The target is a DUF6455 domain-containing protein from Paracoccaceae: MAEDNYLRWGAIFDERMNIRRQVMDALGIDLPKSIDEETREAIRRSIINCLGCKHTRSCIGWLTLADATGGPPDFCPNKEVLEMLKSKSG

The starting binder is a nanobody: QVQLVESGGGLVQAGGSLRLSCAASRSISGIFLMGWYRQAPGKQRELVADIILGELIVYADSVKGRFTIARDNAKNTAYLQMNSLKPEDTAVYYCNADTVANLRGRLWGQGTQVTVSS

Backbone model:
């Protein structure tokens, strides 16, 4: 964090948000465009967690296997948040 | 230092409309949430609307159907279109943003007064 420059943060943001979207898609999490305040806070926290995540390689590996039947992987800092968001998904 | 600058507040009669704008003082990347809070005298600051990743939108129940939030990512600007204004919408409106550069804190504007007369 302290040693990163502005350009590096932009690249990290784009990469992490793309991975995050793929994880949510793989788990079948399909949220409506309009969301309530509880879901808003969960999504905000999930974004912050992905931006600081140290398990990006493991996350990409999990996506390559394309098997979401067991839910989010145990290493994911968003495991509980993703489970909650999935339970709210129609 | 990045600062948020609000504009578009003012005095309007009930039933009228205002459009608030919020712009970052310089271009930055990594703003993943922009939104609006408001604070009326004697009340706590409350969420009005957020737009997350430019696509997911939250409104407070009291403004649904009357207010619309939008974001222009190219300009790092958020807009709040406020229609069918009521006296209870009278408040100072604050823009806020979450950015990758400051994960522990939020950026806040200085606020813009909206006054809706009956």

The site combines a loop, Leu31 to Asp36, with helical surfaces bearing the hydrophobic Trp9, Phe13, Ile43, Ile47 and Leu51 and the positively charged Arg40 and Arg44. At the start, the binder's Phe32 and Leu53 rest on the hydrophobic patch, while its Asp50 and Asp98 pair with the two arginines. Numbering runs sequentially along each chain, without an antibody scheme. Every structure and every verdict on binding here comes from computation, not experiment.

What happens if the binder's CDR2 takes I52W and I57Y? The pair is predicted to be damaging, so the start remains the working design. Ile52 touches the target's Ile43, and the backbone of Ile57 hydrogen-bonds to target Lys33 and Ile35. With the two aromatic rings, no reliable pose emerges. Their bulk may crowd this snug region, though neither can be blamed separately.

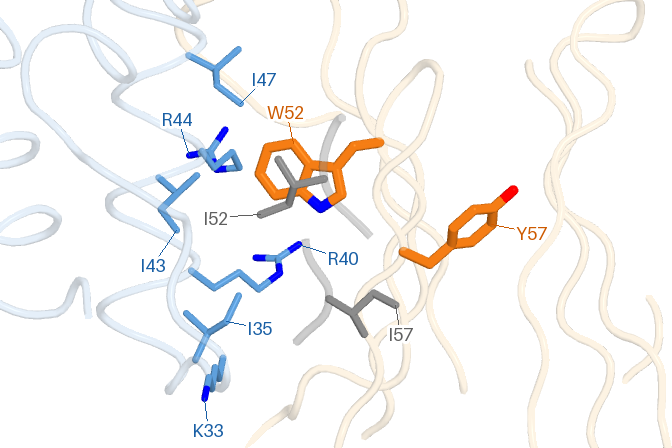
I52W and I57Y near target Lys33, Ile35 and Ile43, with old side chains gray, new ones orange and target residues blue. In every panel, a dashed line is a polar contact in that particular model; only those that persist from model to model count as bonds in the text.

How do S29R and F32D in CDR1 fare? They come out behind in the prediction, and the binder's placement becomes uncertain. Ser29 only grazes the target's Gly10, but Phe32 nestles among target Phe13, Ile47, Ile48 and Leu51. Putting a charge in that oily patch is the likelier problem, though Arg29 may contribute.

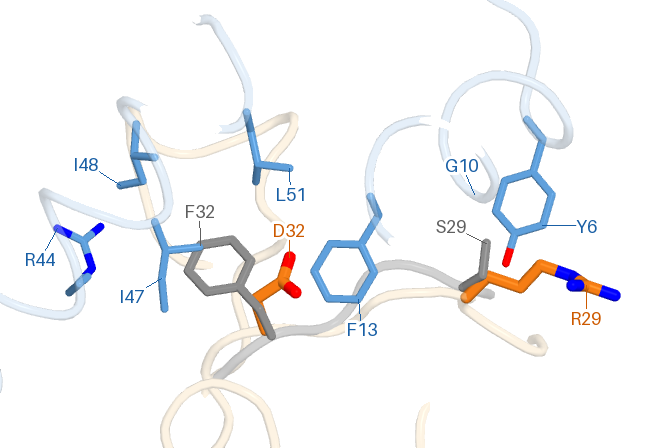
F32D and S29R, laid onto the earlier pose, near target Gly10, Phe13, Ile47 and Leu51.

What about L53S in CDR2, with L103D and R106K in CDR3? This design scores below the start and has no dependable pose. Leu53 covers the target's Phe13, Met17 and Ile47, and Leu103 meets its Leu51, so two polar replacements plausibly give up useful burial. Lysine keeps the positive charge that Arg106 holds near target Arg40 and Arg44.

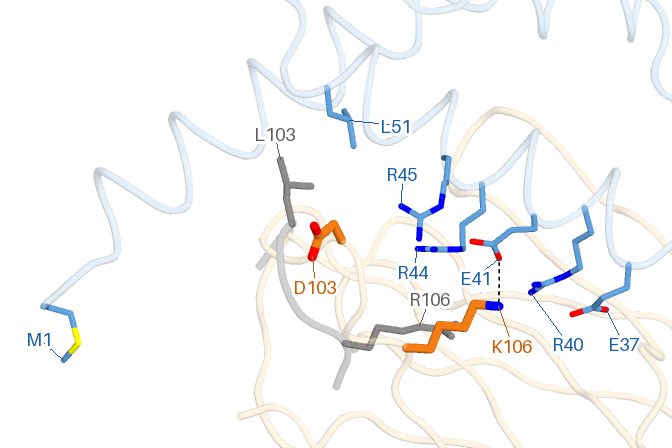
R106K and L103D with target Arg40, Arg44 and Leu51.

Where do I28Y in CDR1 and D98L in CDR3 lead? The modelled interface deteriorates, and both changes are dropped. Ile28 leans on the target's Tyr6, while Asp98 forms a salt bridge with its Arg44. Leucine cannot balance that charge, which may be the cost, but the new pose is too uncertain to tell.

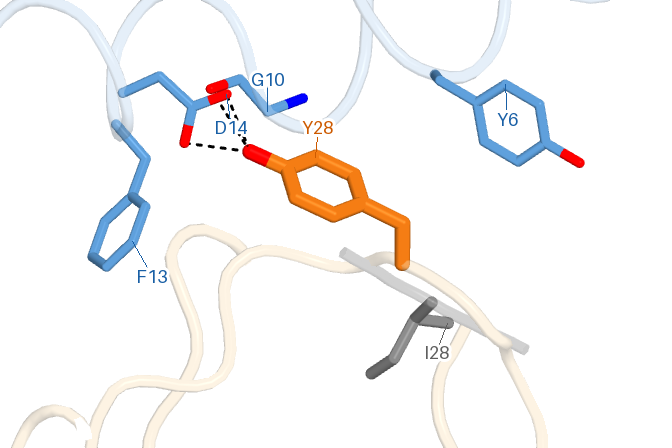
I28Y beside target Tyr6, Gly10 and Phe13.

What follows from L56R in CDR2 and T99N in CDR3? They are predicted to be tolerated, without displacing the working design. Leu56 lies against the target's Ile35 and Ile43, whereas Arg56 meets its Leu31; neither residue at 99 makes a lasting contact. The binder shifts, gaining some contacts and losing others, such as that of Phe32 with target Leu51. The exchanges seem to cancel.

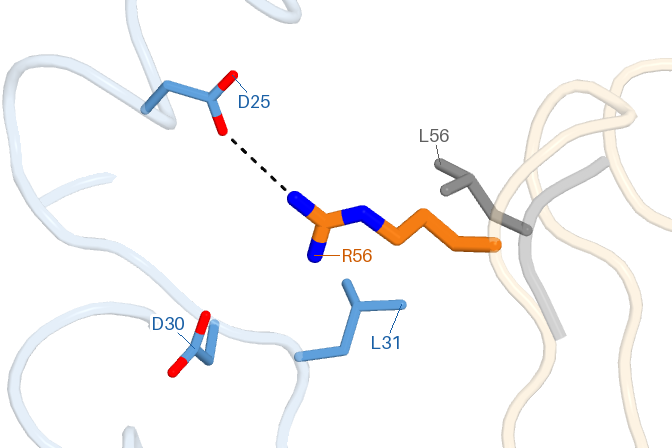
L56R near target Asp25, Asp30 and Leu31, with the old binder laid onto the new pose.

How does the binder respond to S29G and I57E? The modelled interface improves, and this becomes the working design. Glu57 keeps the backbone hydrogen bonds to the target's Lys33 and Ile35, and its side chain now lies along Lys33 and forms a salt bridge with it. Gly29 merely brushes the target, so the new charge pair is the more probable source of the gain.

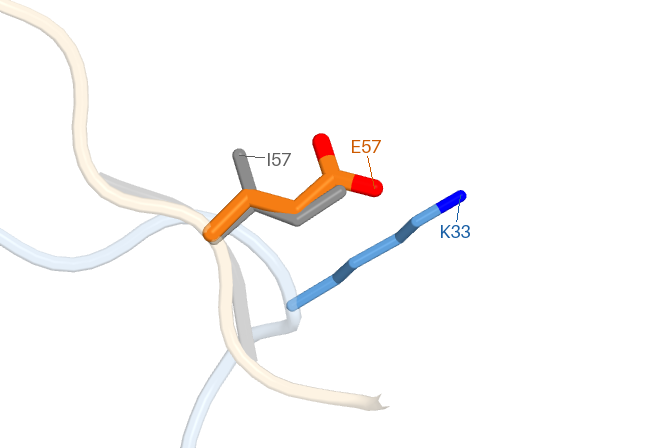
I57E beside target Lys33.

What do L53P and L56V do to CDR2? The design falls far behind in the prediction, with no trustworthy pose. Leu53 has been touching the target's Met17 and Ile47, and Leu56 its Leu31, Ile35 and Ile43. Both replacements have less reach, and proline also restricts the backbone, so the loop may no longer fit.

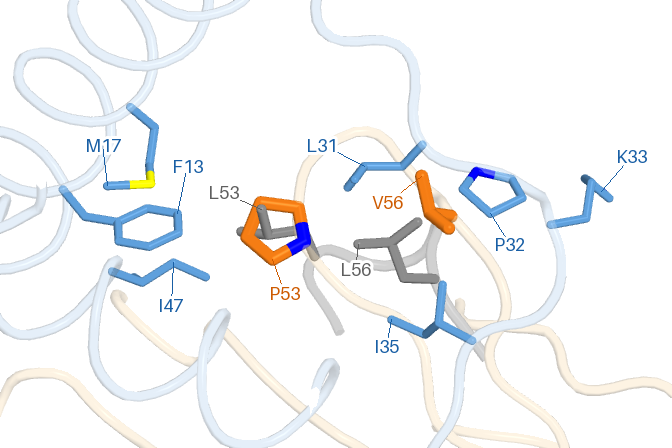
L56V and L53P among target Met17, Leu31, Ile35 and Ile47.

And G29F together with L56N? The prediction stays about level, so neither is kept. Phe29 spreads over the target's Tyr6, Trp9 and Gly10, where glycine hardly reaches. Asn56 gives up target Leu31, retains Ile35 and Ile43, and hydrogen-bonds to the backbone of Pro32. Meanwhile the binder's Ile28 and Val100 lose touch with Tyr6 and Trp9, perhaps offsetting the additions.

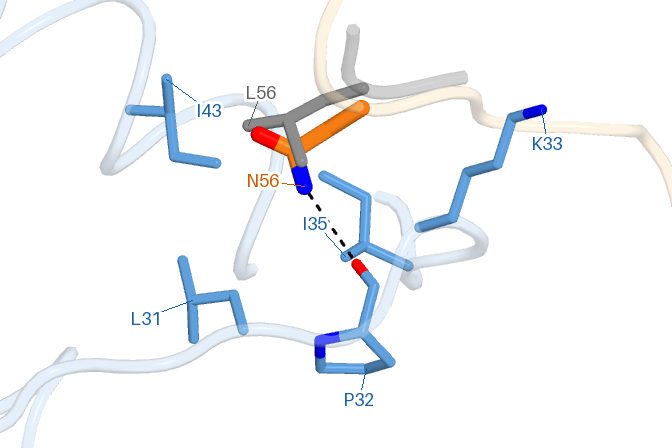
L56N with target Leu31, Pro32, Ile35 and Ile43.

What comes of L53T, E57D and V100W? The combination is predicted to be severely damaging, and no convincing complex forms. It shortens hydrophobic Leu53, trims the acid paired with the target's Lys33, and enlarges Val100, which sits against target Trp9, Phe13 and Leu51. Any could matter, but this is another setback involving a smaller residue at 53.

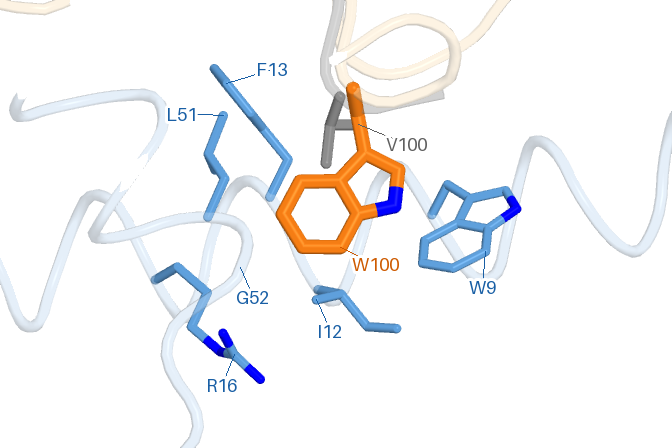
V100W near target Trp9, Ile12, Phe13 and Leu51.

How do I28L, E57A, V100I and L103D work out together? They score far below the working design. Leu28 still meets the target's Tyr6, and Ile100 keeps Trp9 and Leu51, though not Phe13. Ala57, however, loses both the salt bridge and the backbone bonds to the target loop, and Asp103 lets go of Leu51. Those two losses offer the readiest explanation.

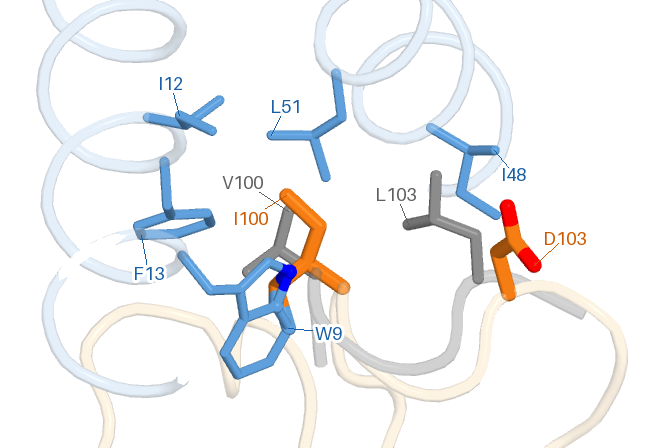
V100I and L103D near target Trp9, Phe13 and Leu51.

What if CDR2 takes L56N and V58L while CDR3 takes D98E and V100W? This design comes out ahead in the prediction, and all four changes carry forward. Asn56 again bonds to the backbone of the target's Pro32. Val58 touches target Ile35 and Arg40, whereas Leu58 lies along Asp36, Glu37 and Arg40. The longer Glu98 keeps the salt bridge to Arg44 and also rests against it, while Trp100 covers Trp9 and Leu51. The credit cannot be divided, but tryptophan at 100 evidently can fit.

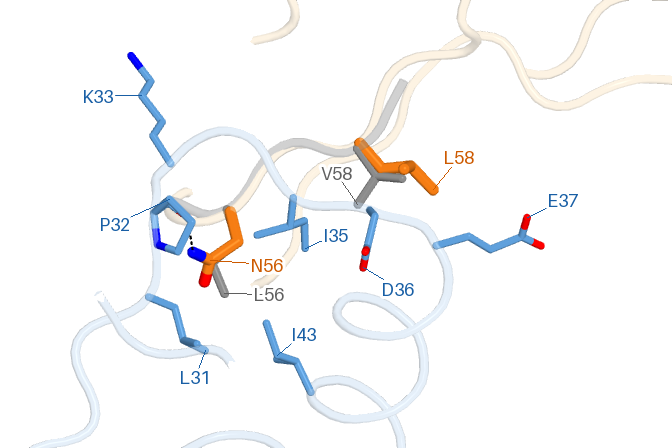
L56N and V58L along target Pro32, Ile35, Asp36 and Glu37.

What is the effect of L53M, E55K and N56Y, all in CDR2? They are predicted to be roughly neutral, and the working design stands. Met53 covers the same target residues as leucine, Phe13, Met17 and Ile47, as suits a long, nonpolar substitute. Lys55 forfeits the salt bridge from Glu55 to target Arg21, and Tyr56 trades the Pro32 hydrogen bond for contact with Leu31. Either these polar links matter little or the added packing compensates.

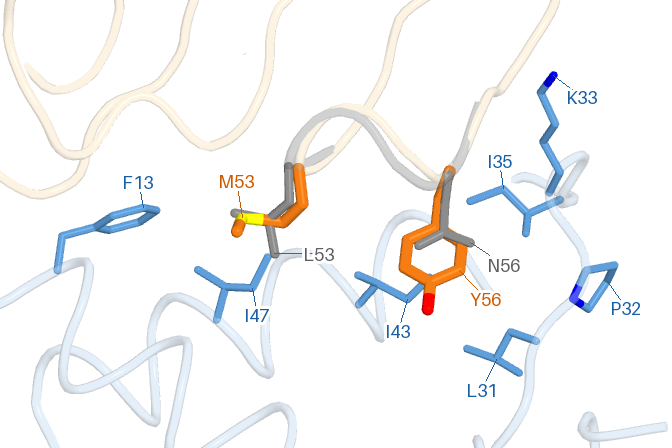
N56Y and L53M with target Phe13, Leu31, Pro32 and Ile47.

Where do G30Y and E57D leave the design? It scores about the same, and is set aside. Tyr30 reaches the target's Tyr6, Trp9 and Gly10, where glycine offers little. Asp57 preserves the backbone bonds and the Lys33 salt bridge, and adds a hydrogen bond to target Ser34. Either acid appears workable here, which casts more suspicion on L53T in the earlier design containing E57D.

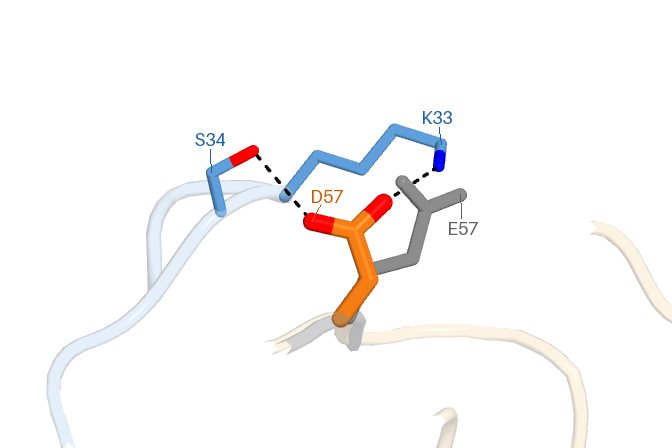
E57D beside target Lys33 and Ser34.

What about G29S, L58N, W100V and R106K? The modelled interface deteriorates sharply. Ser29 touches the target's Gly10, but Asn58 loses the contacts with Asp36, Glu37 and Arg40, and Val100 leaves Trp9 and scarcely reaches Leu51. Lys106 has no stable partner. The binder shifts, and its Ile52 and Asn56 come away from target Ile43. Since serine at 29 and valine at 100 both sit in the starting complex, Asn58 is a reasonable suspect, though unproven.

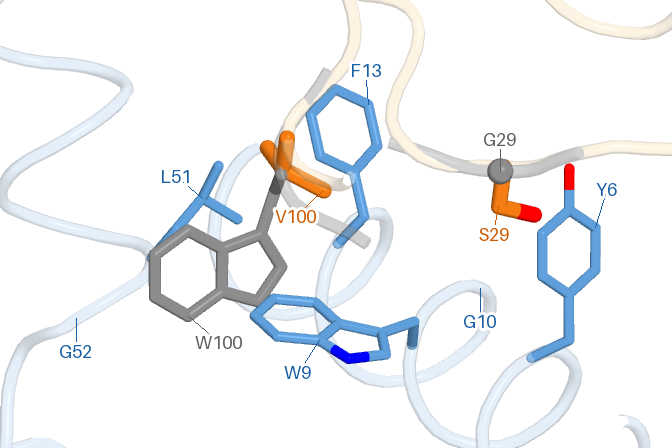
W100V and G29S near target Trp9, Gly10 and Leu51.

How does a design with S27R, G30A, L58I and N102Y compare? It comes out behind in the prediction. Arg27, like serine, only skims the target's Tyr6, while Ala30 and Tyr102 make firmer contact with target Phe13 and Tyr6 respectively. Ile58 meets the same residues as leucine. The binder's Val2 loses Tyr6, but that also happens in the level design with Tyr30, so the contacts leave this decline unexplained.

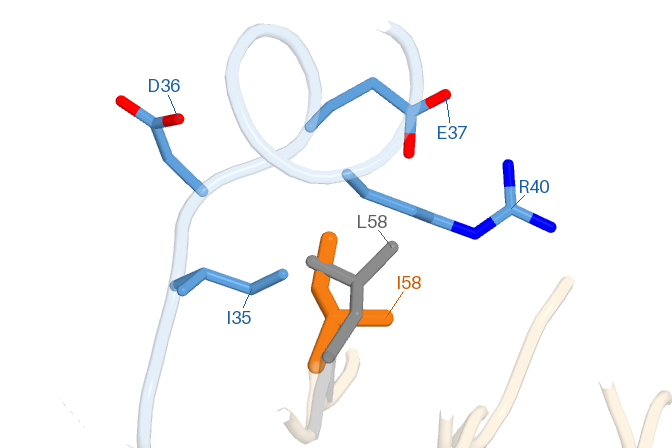
L58I against target Asp36, Glu37 and Arg40.

What happens with G29V, I52L and R104G, one in each CDR? The set is predicted to be advantageous and becomes the working design. Val29 settles on the target's Gly10. Leu52 keeps isoleucine's contacts with Arg40 and Ile43 and extends to Arg44, while the binder's Trp100 gains target Ile12. Some contacts with Tyr6 and Phe13 lapse. Position 104 has no steady partner either way, though removing a positive charge may suit this arginine-rich site. No single change can claim the gain.

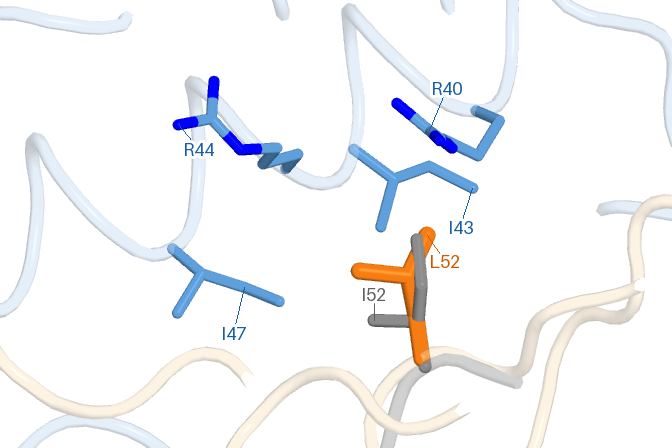
I52L among target Arg40, Ile43, Arg44 and Ile47.

What do L33T, D50T and E98D bring? This design scores far below the working design and lacks a credible pose. Leu33 only grazes the target's Arg44, and aspartate at 98 already pairs with that arginine in the starting complex. The likeliest cause is therefore Thr50, which removes the charge that framework-adjacent Asp50 offers to target Arg40, although it is never tried alone.

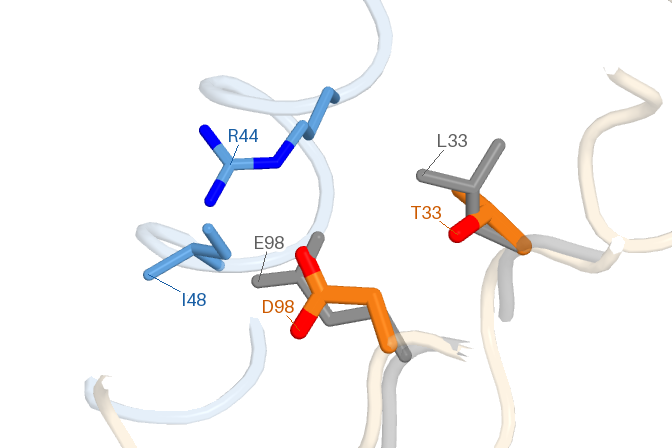
E98D and L33T, laid onto the earlier pose, near target Arg44 and Ile48.

The best design overall carries S29V, I52L, L56N, I57E, V58L, D98E, V100W and R104G. It scores far above the start in the prediction, with a confidently modelled interface.

Its sequence is: QVQLVESGGGLVQAGGSLRLSCAASRSIVGIFLMGWYRQAPGKQRELVADILLGENELYADSVKGRFTIARDNAKNTAYLQMNSLKPEDTAVYYCNAETWANLGGRLWGQGTQVTVSS

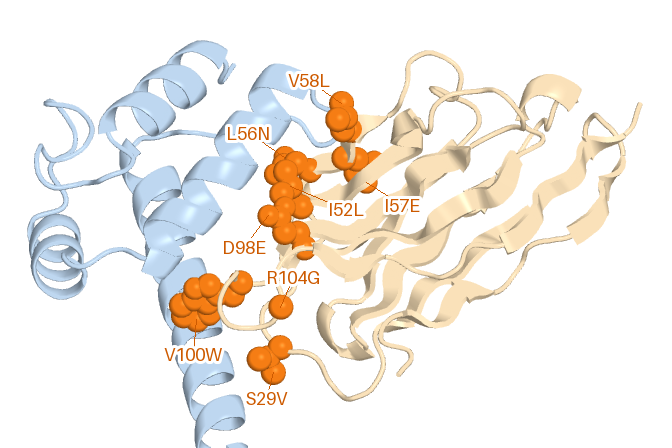
The final complex, with the target pale blue, the binder pale orange and side chains that differ from the start as orange spheres.

So what does this target want from a binder? Judging from changes made in groups, the predictions favor hydrophobic cover for its helices: phenylalanine at binder position 32, leucine or methionine at 53, tryptophan at 100 and leucine at 103. They also favor acids facing its positive charges, with Asp50 at target Arg40, Glu98 at Arg44, and glutamate or aspartate at 57 beside Lys33, where backbone hydrogen bonds hold the target loop. Leucines at 52 and 58 complete the packing around Arg40.

Positions 29 and 56 accept varied side chains, and extra contact around target Tyr6 brings no clear predicted benefit. The predictions argue against designs that put a charge at 32 or 103, shrink 53, strip the acids from 50, 57 or 98, put asparagine at 58, or crowd both 52 and 57 with aromatic rings.